# Tuning a nanobody against an Aquicella DUF4286 protein

The target is a DUF4286 domain-containing protein from Aquicella, possibly just one domain of it.

Target sequence: MVIYEVNLSINNDIFQEYYEWLLPHIQQMLLFNGFIKSEIGMVENNEDDNQNHLRVSYTVDSYDNLQHYFDHHASEMRAEAINRFGDKINVTRRIILEPLTLCA

Starting nanobody (VHH): QVQLQESGGGLEQPGGSLRLSCATSGVTVSPKAMGWYRQAPGKQRELVATFEGRDIEHYADFVEGRFTISRDNAKNTVYLQMNGLRPEDTAVYYCHAVLLNRRTGEEQDYWGQGTQVTVSS

Predicted complex (target, then binder):
């Protein structure tokens, strides 16, 4: 099991439009093989940068299924955001290996 | 320092051909993605063609088999061969890559400065 983490910095003037686009986009992502769930959160912003920050994570059942997403779908999904929002969004990405959830 | 440098743009007539090149420097690992977007005046930037990982190619529908992406791994260079050019292909063509930023440990998008392609009407 792995987590695909997407960190988003979004200009405030388009944040509402972006967020409304993002939720259906995440639901499309969850249809890919091995994608189990997504968690979305606002990141606390202590800088005066005129941006909102979101963290979107995807829990994927295997690295192989995440790699299949990269091989077959990622370019189209990235293009969808770039085509619509251009340079008003900055995106960074990481893969978290061997995630462990502990519950109280 | 990562740099993407495009070349090969210019003026062509309809039906003509151009070959774009994008050289990368400051990169020590293979890109997650590398390819081409374009932007015409007053329009949104749009995907043209890209490599995902090492060997998987994706093309936008409007390419209709006219363009071919290729690369020379020894030179860290990606090419776009554009044949059958049409006036609607007139745009600035940007090299795009998804690369590891070693300072942050995260993968992010990098862009070249763009090269103008103009197809006369």
């Amino acid at each position: 099991m792995v987590i695909y983490e997407v960190n988003l910095s979004i200009n405030n003037d388009i944040f509402q439009e972006y967020y409304e686009w993002l939720l259906p986009h995440i639901q499309q992502m969850l249809l890919f093989n091995g994608f189990i769930k997504s968690e979305i959160g606002m990141v606390e912003n202590n800088e005066d940068d005129n941006q909102n920050h979101l963290r979107v994570s995807y829990t994927v059942d295997s690295y192989d299924n995440l790699q299949h997403y990269f091989d077959h779908h990622a370019s189209e999904m990235r293009a969808e955001a770039i085509n619509r929002f251009g340079d008003k969004i900055n995106v960074t990405r990481r893969i978290i290996l061997e995630p462990l959830t502990l519950c109280a | 320092q990562v740099q993407l440098q495009e070349s090969g743009g210019g003026l062509e007539q309809p039906g003509g051909s151009l070959r774009l090149s994008c050289a990368t420097s400051g990169v020590t690992v293979s890109p997650k993605a590398m390819g081409w977007y374009r932007q015409a005046p007053g329009k949104q930037r749009e995907l043209v063609a890209t490599f995902e990982g090492r060997d998987i190619e994706h093309y936008a529908d409007f390419v209709e088999g006219r363009f071919t992406i290729s690369r020379d791994n020894a030179k860290n260079t990606v090419y776009l061969q554009m044949n059958g050019l049409r006036p609607e292909d007139t745009a600035v063509y940007y090299c795009h890559a998804v690369l590891l930023n070693r300072r942050t440990g995260e993968e992010q998008d990098y862009w070249g400065q763009g090269t103008q392609v103009t197809v006369s009407s």

The site combines a helical surface, from target Gln67 to Asn83, with a strand running from Val91 to Ile95. Numbering is sequential along each chain, not an antibody scheme. All structures here are modeled, and every binding outcome is predicted from them, not measured.

Mutations are always in the nanobody, and each mutant is compared with the parent sequence, the best design so far.

## Mutant 1: Glu52Asn+Gln108Ser

Glu52 in CDR2 lies against target Phe70 and Asp71 and salt-bridges Arg78, while Gln108 in CDR3 only brushes the strand. Predicted binding is much stronger, and this becomes the parent sequence.

Asn52 hydrogen-bonds to target Asp71, which also gains a salt bridge from nanobody Arg54. Removing an acid next to Asp71 plausibly relieves repulsion, though Ser108 may contribute too.

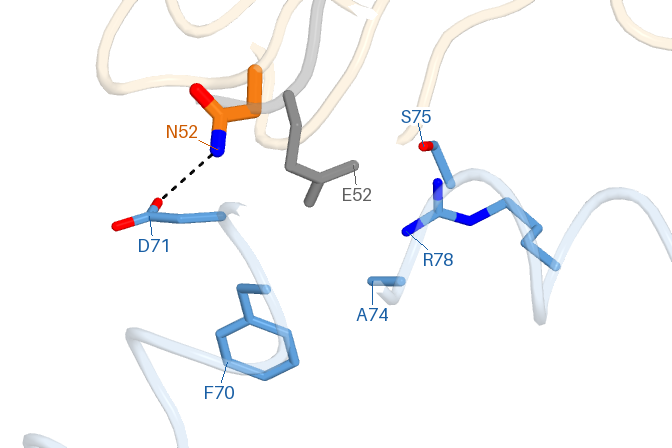
Glu52Asn near target Phe70, Asp71 and Arg78, with the old side chain gray, the new one orange and target residues blue. Throughout, dashed lines are the polar contacts of just the one model drawn; the text goes by what most predictions agree on, which may be fewer bonds.

## Mutant 2: Glu107Gly+Ser108Val+Asp109Met

In CDR3, Glu107 pairs backbone to backbone with target Arg93, Ser108 grazes the strand, and Asp109 salt-bridges Arg93. The mutant has far weaker predicted binding.

No reliable pose emerges. Losing two acids beside an arginine is a likely cause, and glycine may loosen the backbone pairing.

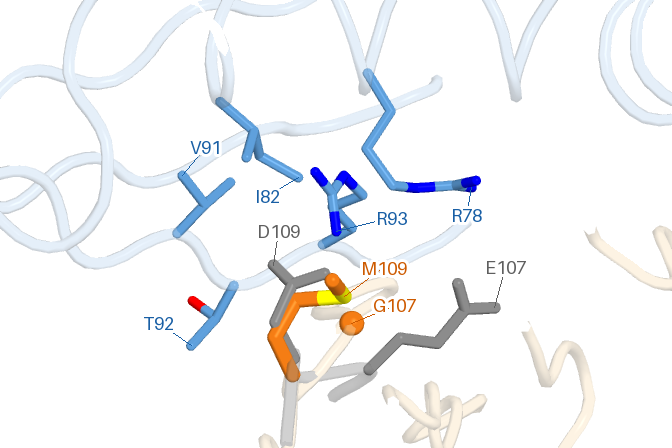
Glu107Gly and Asp109Met laid onto the parent's pose, near target Arg78 and Arg93.

## Mutant 3: Ile56Leu+His58Asn+Asp109Tyr

Ile56 and His58 in CDR2 rest on target Asp71 and Glu76 respectively, and Asp109 pairs with Arg93. Predicted binding weakens sharply.

The model cannot place this mutant confidently. Tyrosine cannot form the salt bridge, but the CDR2 changes may also matter.

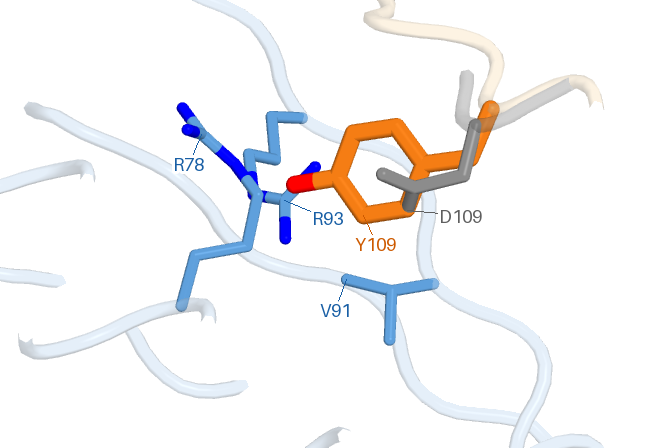
Asp109Tyr laid onto the parent's pose, near target Arg78, Val91 and Arg93.

## Mutant 4: Lys32Arg+Arg102Leu

Neither Lys32 in CDR1 nor Arg102 in CDR3 touches the target consistently. Binding is predicted to be stronger, so both mutations carry forward.

Arg32 reaches target Phe70, while Leu102 makes no lasting contact. Arginine's flat guanidinium group suits an aromatic ring, although neither mutation is tested alone.

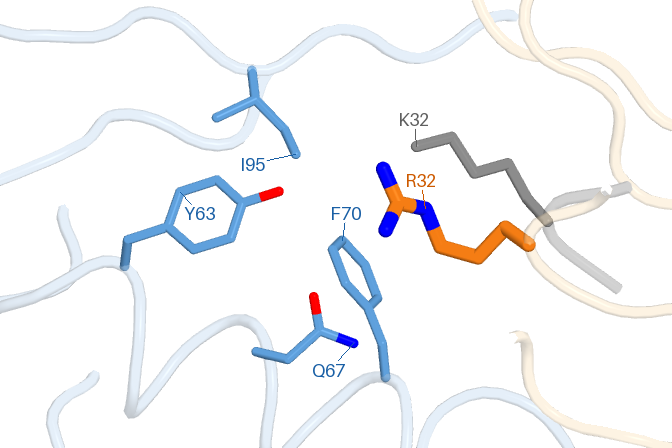
Lys32Arg near target Tyr63, Gln67, Phe70 and Ile95.

## Mutant 5: Ala33Gly+Arg54Pro+Ser108Leu

Ala33 grazes target Arg78, Arg54 contacts Gln67 and salt-bridges Asp71, and Ser108 skims the strand. The result is weaker predicted binding.

Gly33 and Pro54 lose touch with the target, while Leu108 settles against target Thr92. That contact probably cannot repay the lost salt bridge.

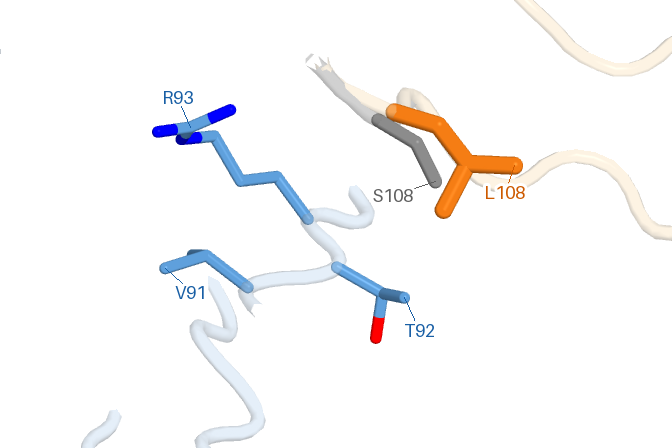
Ser108Leu beside target Val91, Thr92 and Arg93.

## Mutant 6: Ile56Val+Val98Ser+Glu107Leu

Ile56 sits on target Asp71, Val98 in CDR3 leans on Arg78, and Glu107 pairs with the Arg93 backbone. Predicted binding is much weaker.

There is no dependable pose to inspect. Leucine keeps the backbone groups, so the missing negative charge is one suspect.

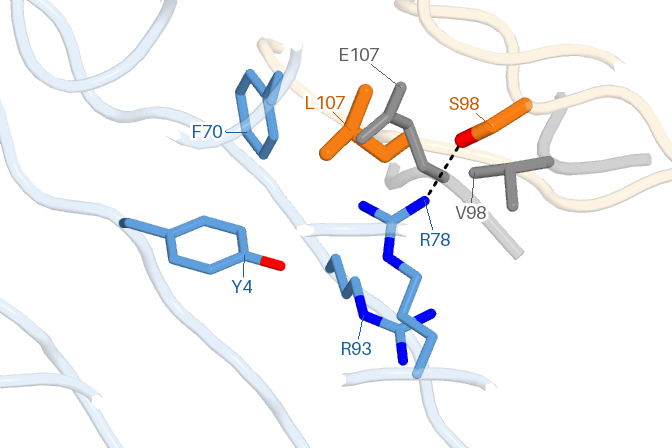
Glu107Leu and Val98Ser near target Phe70, Arg78 and Arg93.

## Mutant 7: Ser108Val+Asp109Lys

Ser108 lightly touches the strand, and Asp109 salt-bridges target Arg93. Binding comes out far weaker in the prediction.

The placement is uncertain, but lysine would plausibly turn attraction to that arginine into repulsion.

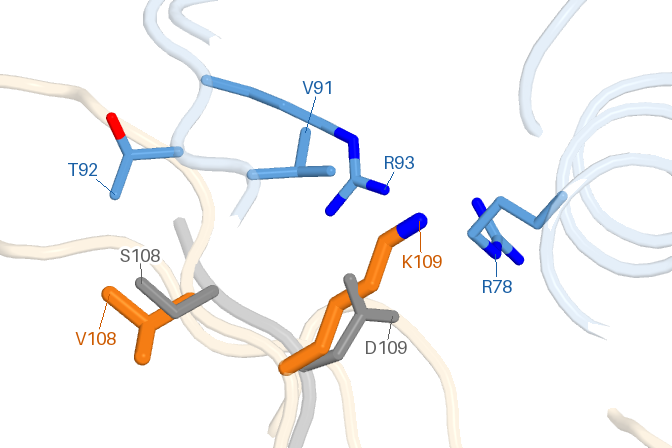
Asp109Lys and Ser108Val laid onto the parent's pose, near target Arg78, Thr92 and Arg93.

## Mutant 8: Ala33Ile+His58Lys

Ala33 just reaches target Arg78, and His58 lies against Glu76. Here predicted binding is much weaker.

Lys58 hydrogen-bonds to the backbone of target His72, and Glu107 gains a salt bridge to target Arg78. However, Arg32 comes off target Phe70 and Val98 off Arg78. Bulky Ile33 may disturb the fit, though the contacts hardly explain so large a drop.

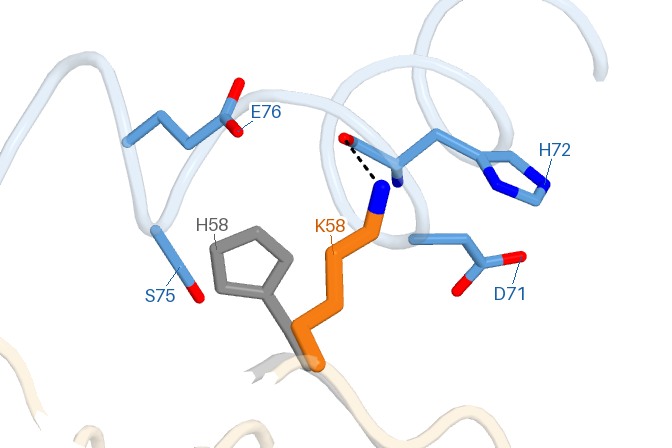
His58Lys near target Asp71, His72, Ser75 and Glu76.

## Mutant 9: Asn52His+Asp109Leu

Asn52 hydrogen-bonds to the backbone of target Asp71, and Asp109 pairs with Arg93. The model predicts far weaker binding.

It finds no convincing pose. Leucine forfeits the salt bridge, and histidine may fit poorly in asparagine's place.

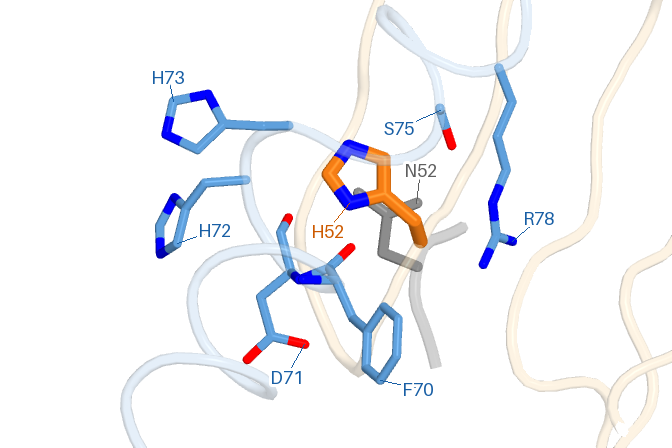
Asn52His near target Phe70, Asp71, Ser75 and Arg78.

## Mutant 10: Arg32Val+Glu106Ser+Glu107Thr

Arg32 rests on target Phe70, Glu106 salt-bridges Arg94, and Glu107 pairs with the Arg93 backbone. Predicted binding weakens greatly.

The pose is unresolved. Short, neutral side chains probably serve the strand's arginines poorly, and valine may not reach the ring.

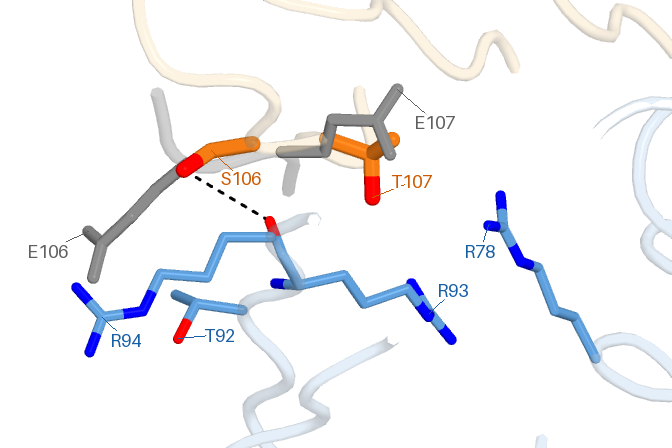
Glu106Ser and Glu107Thr near target Arg78, Thr92, Arg93 and Arg94.

## Mutant 11: Arg32Tyr+Ser108Arg

Arg32 contacts target Phe70, while Ser108 skims Val91 through Arg93. This pair gives much weaker predicted binding.

Tyr32 still meets target Phe70 and Arg108 lies against target Thr92, so the contacts do not explain the loss. Extra positive charge near the target's arginines might.

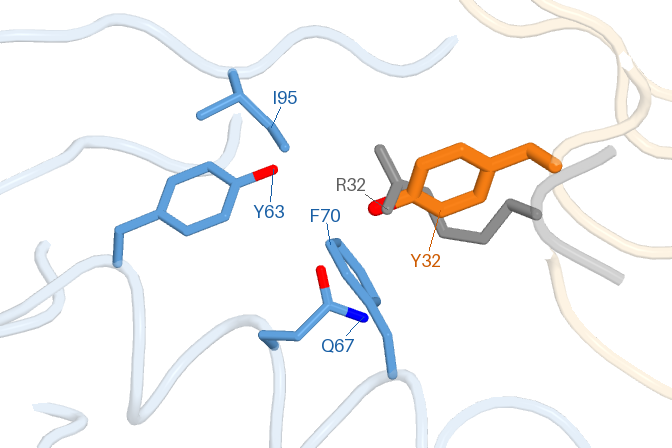
Arg32Tyr near target Tyr63, Gln67, Phe70 and Ile95.

## Mutant 12: Arg32Ile+Asn52Val

Arg32 lies on target Phe70, and Asn52 hydrogen-bonds to Asp71. Binding is predicted to be far weaker.

No trustworthy pose results. Valine's side chain cannot hydrogen-bond, and isoleucine lacks arginine's reach, so either could be responsible.

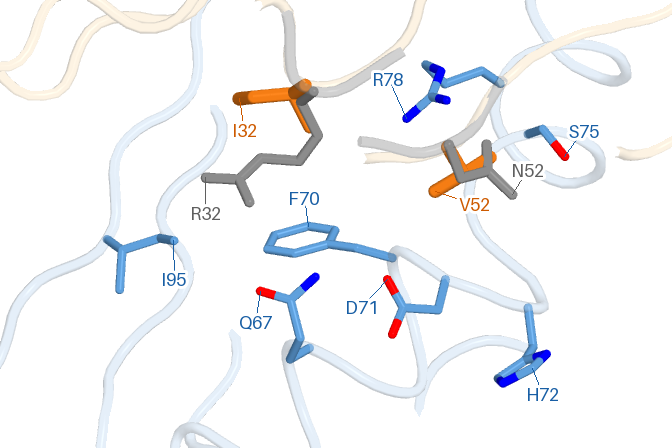
Asn52Val and Arg32Ile laid onto the parent's pose, near target Phe70, Asp71 and Arg78.

## Mutant 13: Glu106Gln+Asp109Gln

Glu106 and Asp109 salt-bridge target Arg94 and Arg93 respectively. With the two amides, predicted binding is much weaker.

Gln106 rests on target Thr92, and Gln109 only brushes target Ile82, Ile89 and Val91. Both salt bridges disappear although the side chains stay polar, which suggests that charge itself matters.

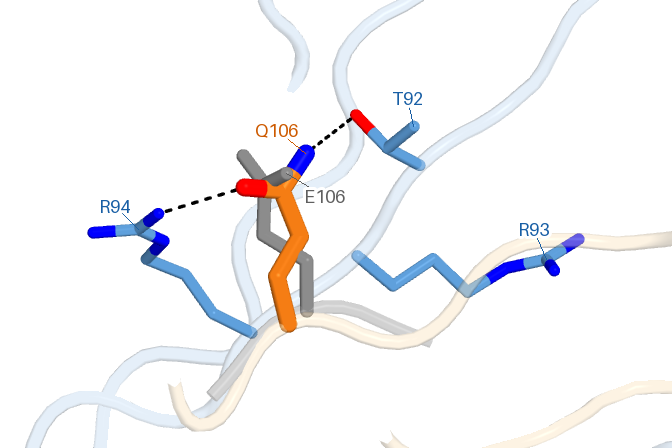
Glu106Gln beside target Thr92, Arg93 and Arg94.

## Mutant 14: Ile56Thr+Glu107Trp+Asp109Gln

Ile56 touches target Asp71, while Glu107 and Asp109 both engage Arg93. Predicted binding weakens by a wide margin.

The model settles on no clear pose. Losing both acids is the likeliest reason, perhaps compounded by tryptophan's bulk.

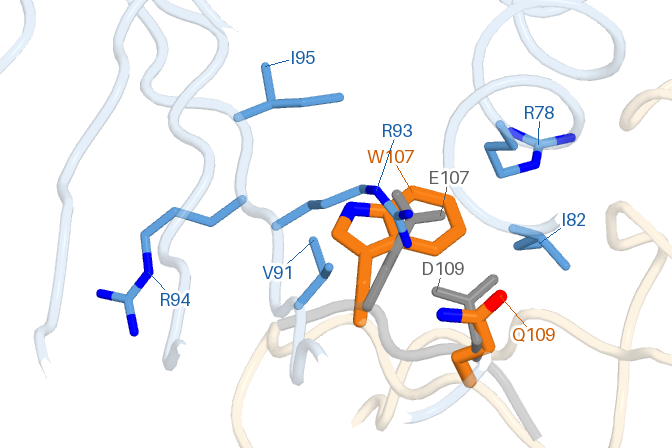
Glu107Trp and Asp109Gln laid onto the parent's pose, near target Arg78, Ile82 and Arg93.

## Mutant 15: Thr28Gly+Glu57Lys+Val98Ala

Thr28 in CDR1 and Glu57 in CDR2 make no lasting target contact, while Val98 leans on target Arg78. Predicted binding is stronger, making this the new parent sequence.

Gly28 and Lys57 stay off the target. Ala98 only grazes target Arg78, which now salt-bridges Glu107, while Arg32 leaves target Phe70. The smaller alanine may make room for that bridge, but its effect is not isolated.

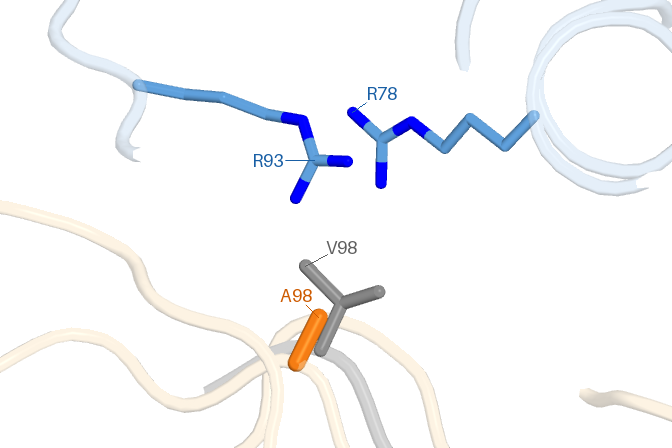
Val98Ala near target Arg78 and Arg93.

## Mutant 16: Gly105Phe+Glu107Val

Gly105 in CDR3 skims target Arg93 and Arg94. Glu107 now salt-bridges both target Arg78 and Arg93, alongside its backbone pairing. The prediction is for much weaker binding.

Phe105 adds little contact, and Val107 keeps only the backbone pairing. Asp109 picks up target Arg78, but nanobody Tyr37 and Leu47 slip off target Ile82 and Ala79. Backbone pairing apparently cannot make up for the lost charge, though Phe105 may share the blame.

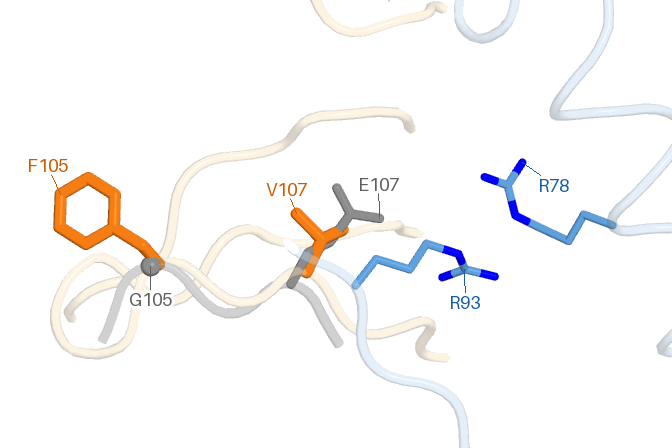
Glu107Val and Gly105Phe near target Arg78 and Arg93.

## Mutant 17: Gly105Tyr+Glu107Leu

Gly105 lies lightly against the strand, and Glu107 bridges target Arg78 and Arg93. Predicted binding is far weaker.

No pose is reliable. Leucine cannot form either salt bridge, and an aromatic ring may crowd the loop.

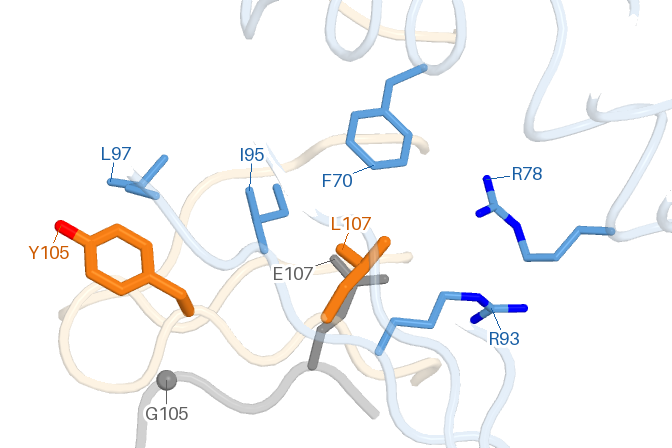
Glu107Leu and Gly105Tyr near target Phe70, Arg78, Arg93 and Ile95.

## What this target wants from a binder

The best design is mutant 15, carrying Thr28Gly+Lys32Arg+Glu52Asn+Glu57Lys+Val98Ala+Arg102Leu+Gln108Ser. Its modeled interface is confident, and its predicted binding is much stronger than the starting nanobody's.

Final sequence: QVQLQESGGGLEQPGGSLRLSCATSGVGVSPRAMGWYRQAPGKQRELVATFNGRDIKHYADFVEGRFTISRDNAKNTVYLQMNGLRPEDTAVYYCHAALLNLRTGEESDYWGQGTQVTVSS

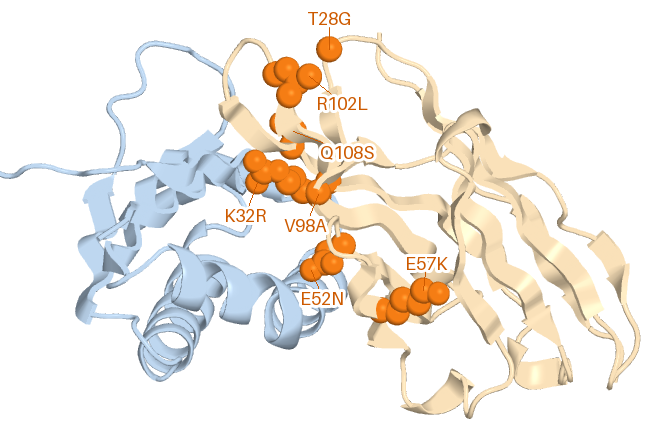
The final complex, with the target pale blue, the nanobody pale orange and changed side chains as orange spheres.

Above all, the predictions favor an acidic CDR3 against the target's arginines. Glu106 meets target Arg94, Glu107 meets Arg78 and Arg93, and Asp109 meets Arg93. Every mutant replacing one of these acids has far weaker predicted binding, though each carries more than one mutation.

Around target Asp71, they favor neutral, polar Asn52 and positive Arg54, with Ile56 alongside and His58 against target Ser75 and Glu76. The framework supplies hydrophobic cover, with Tyr37, Leu47 and Trp111 over target Ala79 and Ile82.

Less certainly, the predictions favor arginine at nanobody position 32 and small residues at 33, 98, 105 and 108. They argue against an acid at 52, neutral or positive replacements for the CDR3 acids, and added bulk beside the target strand.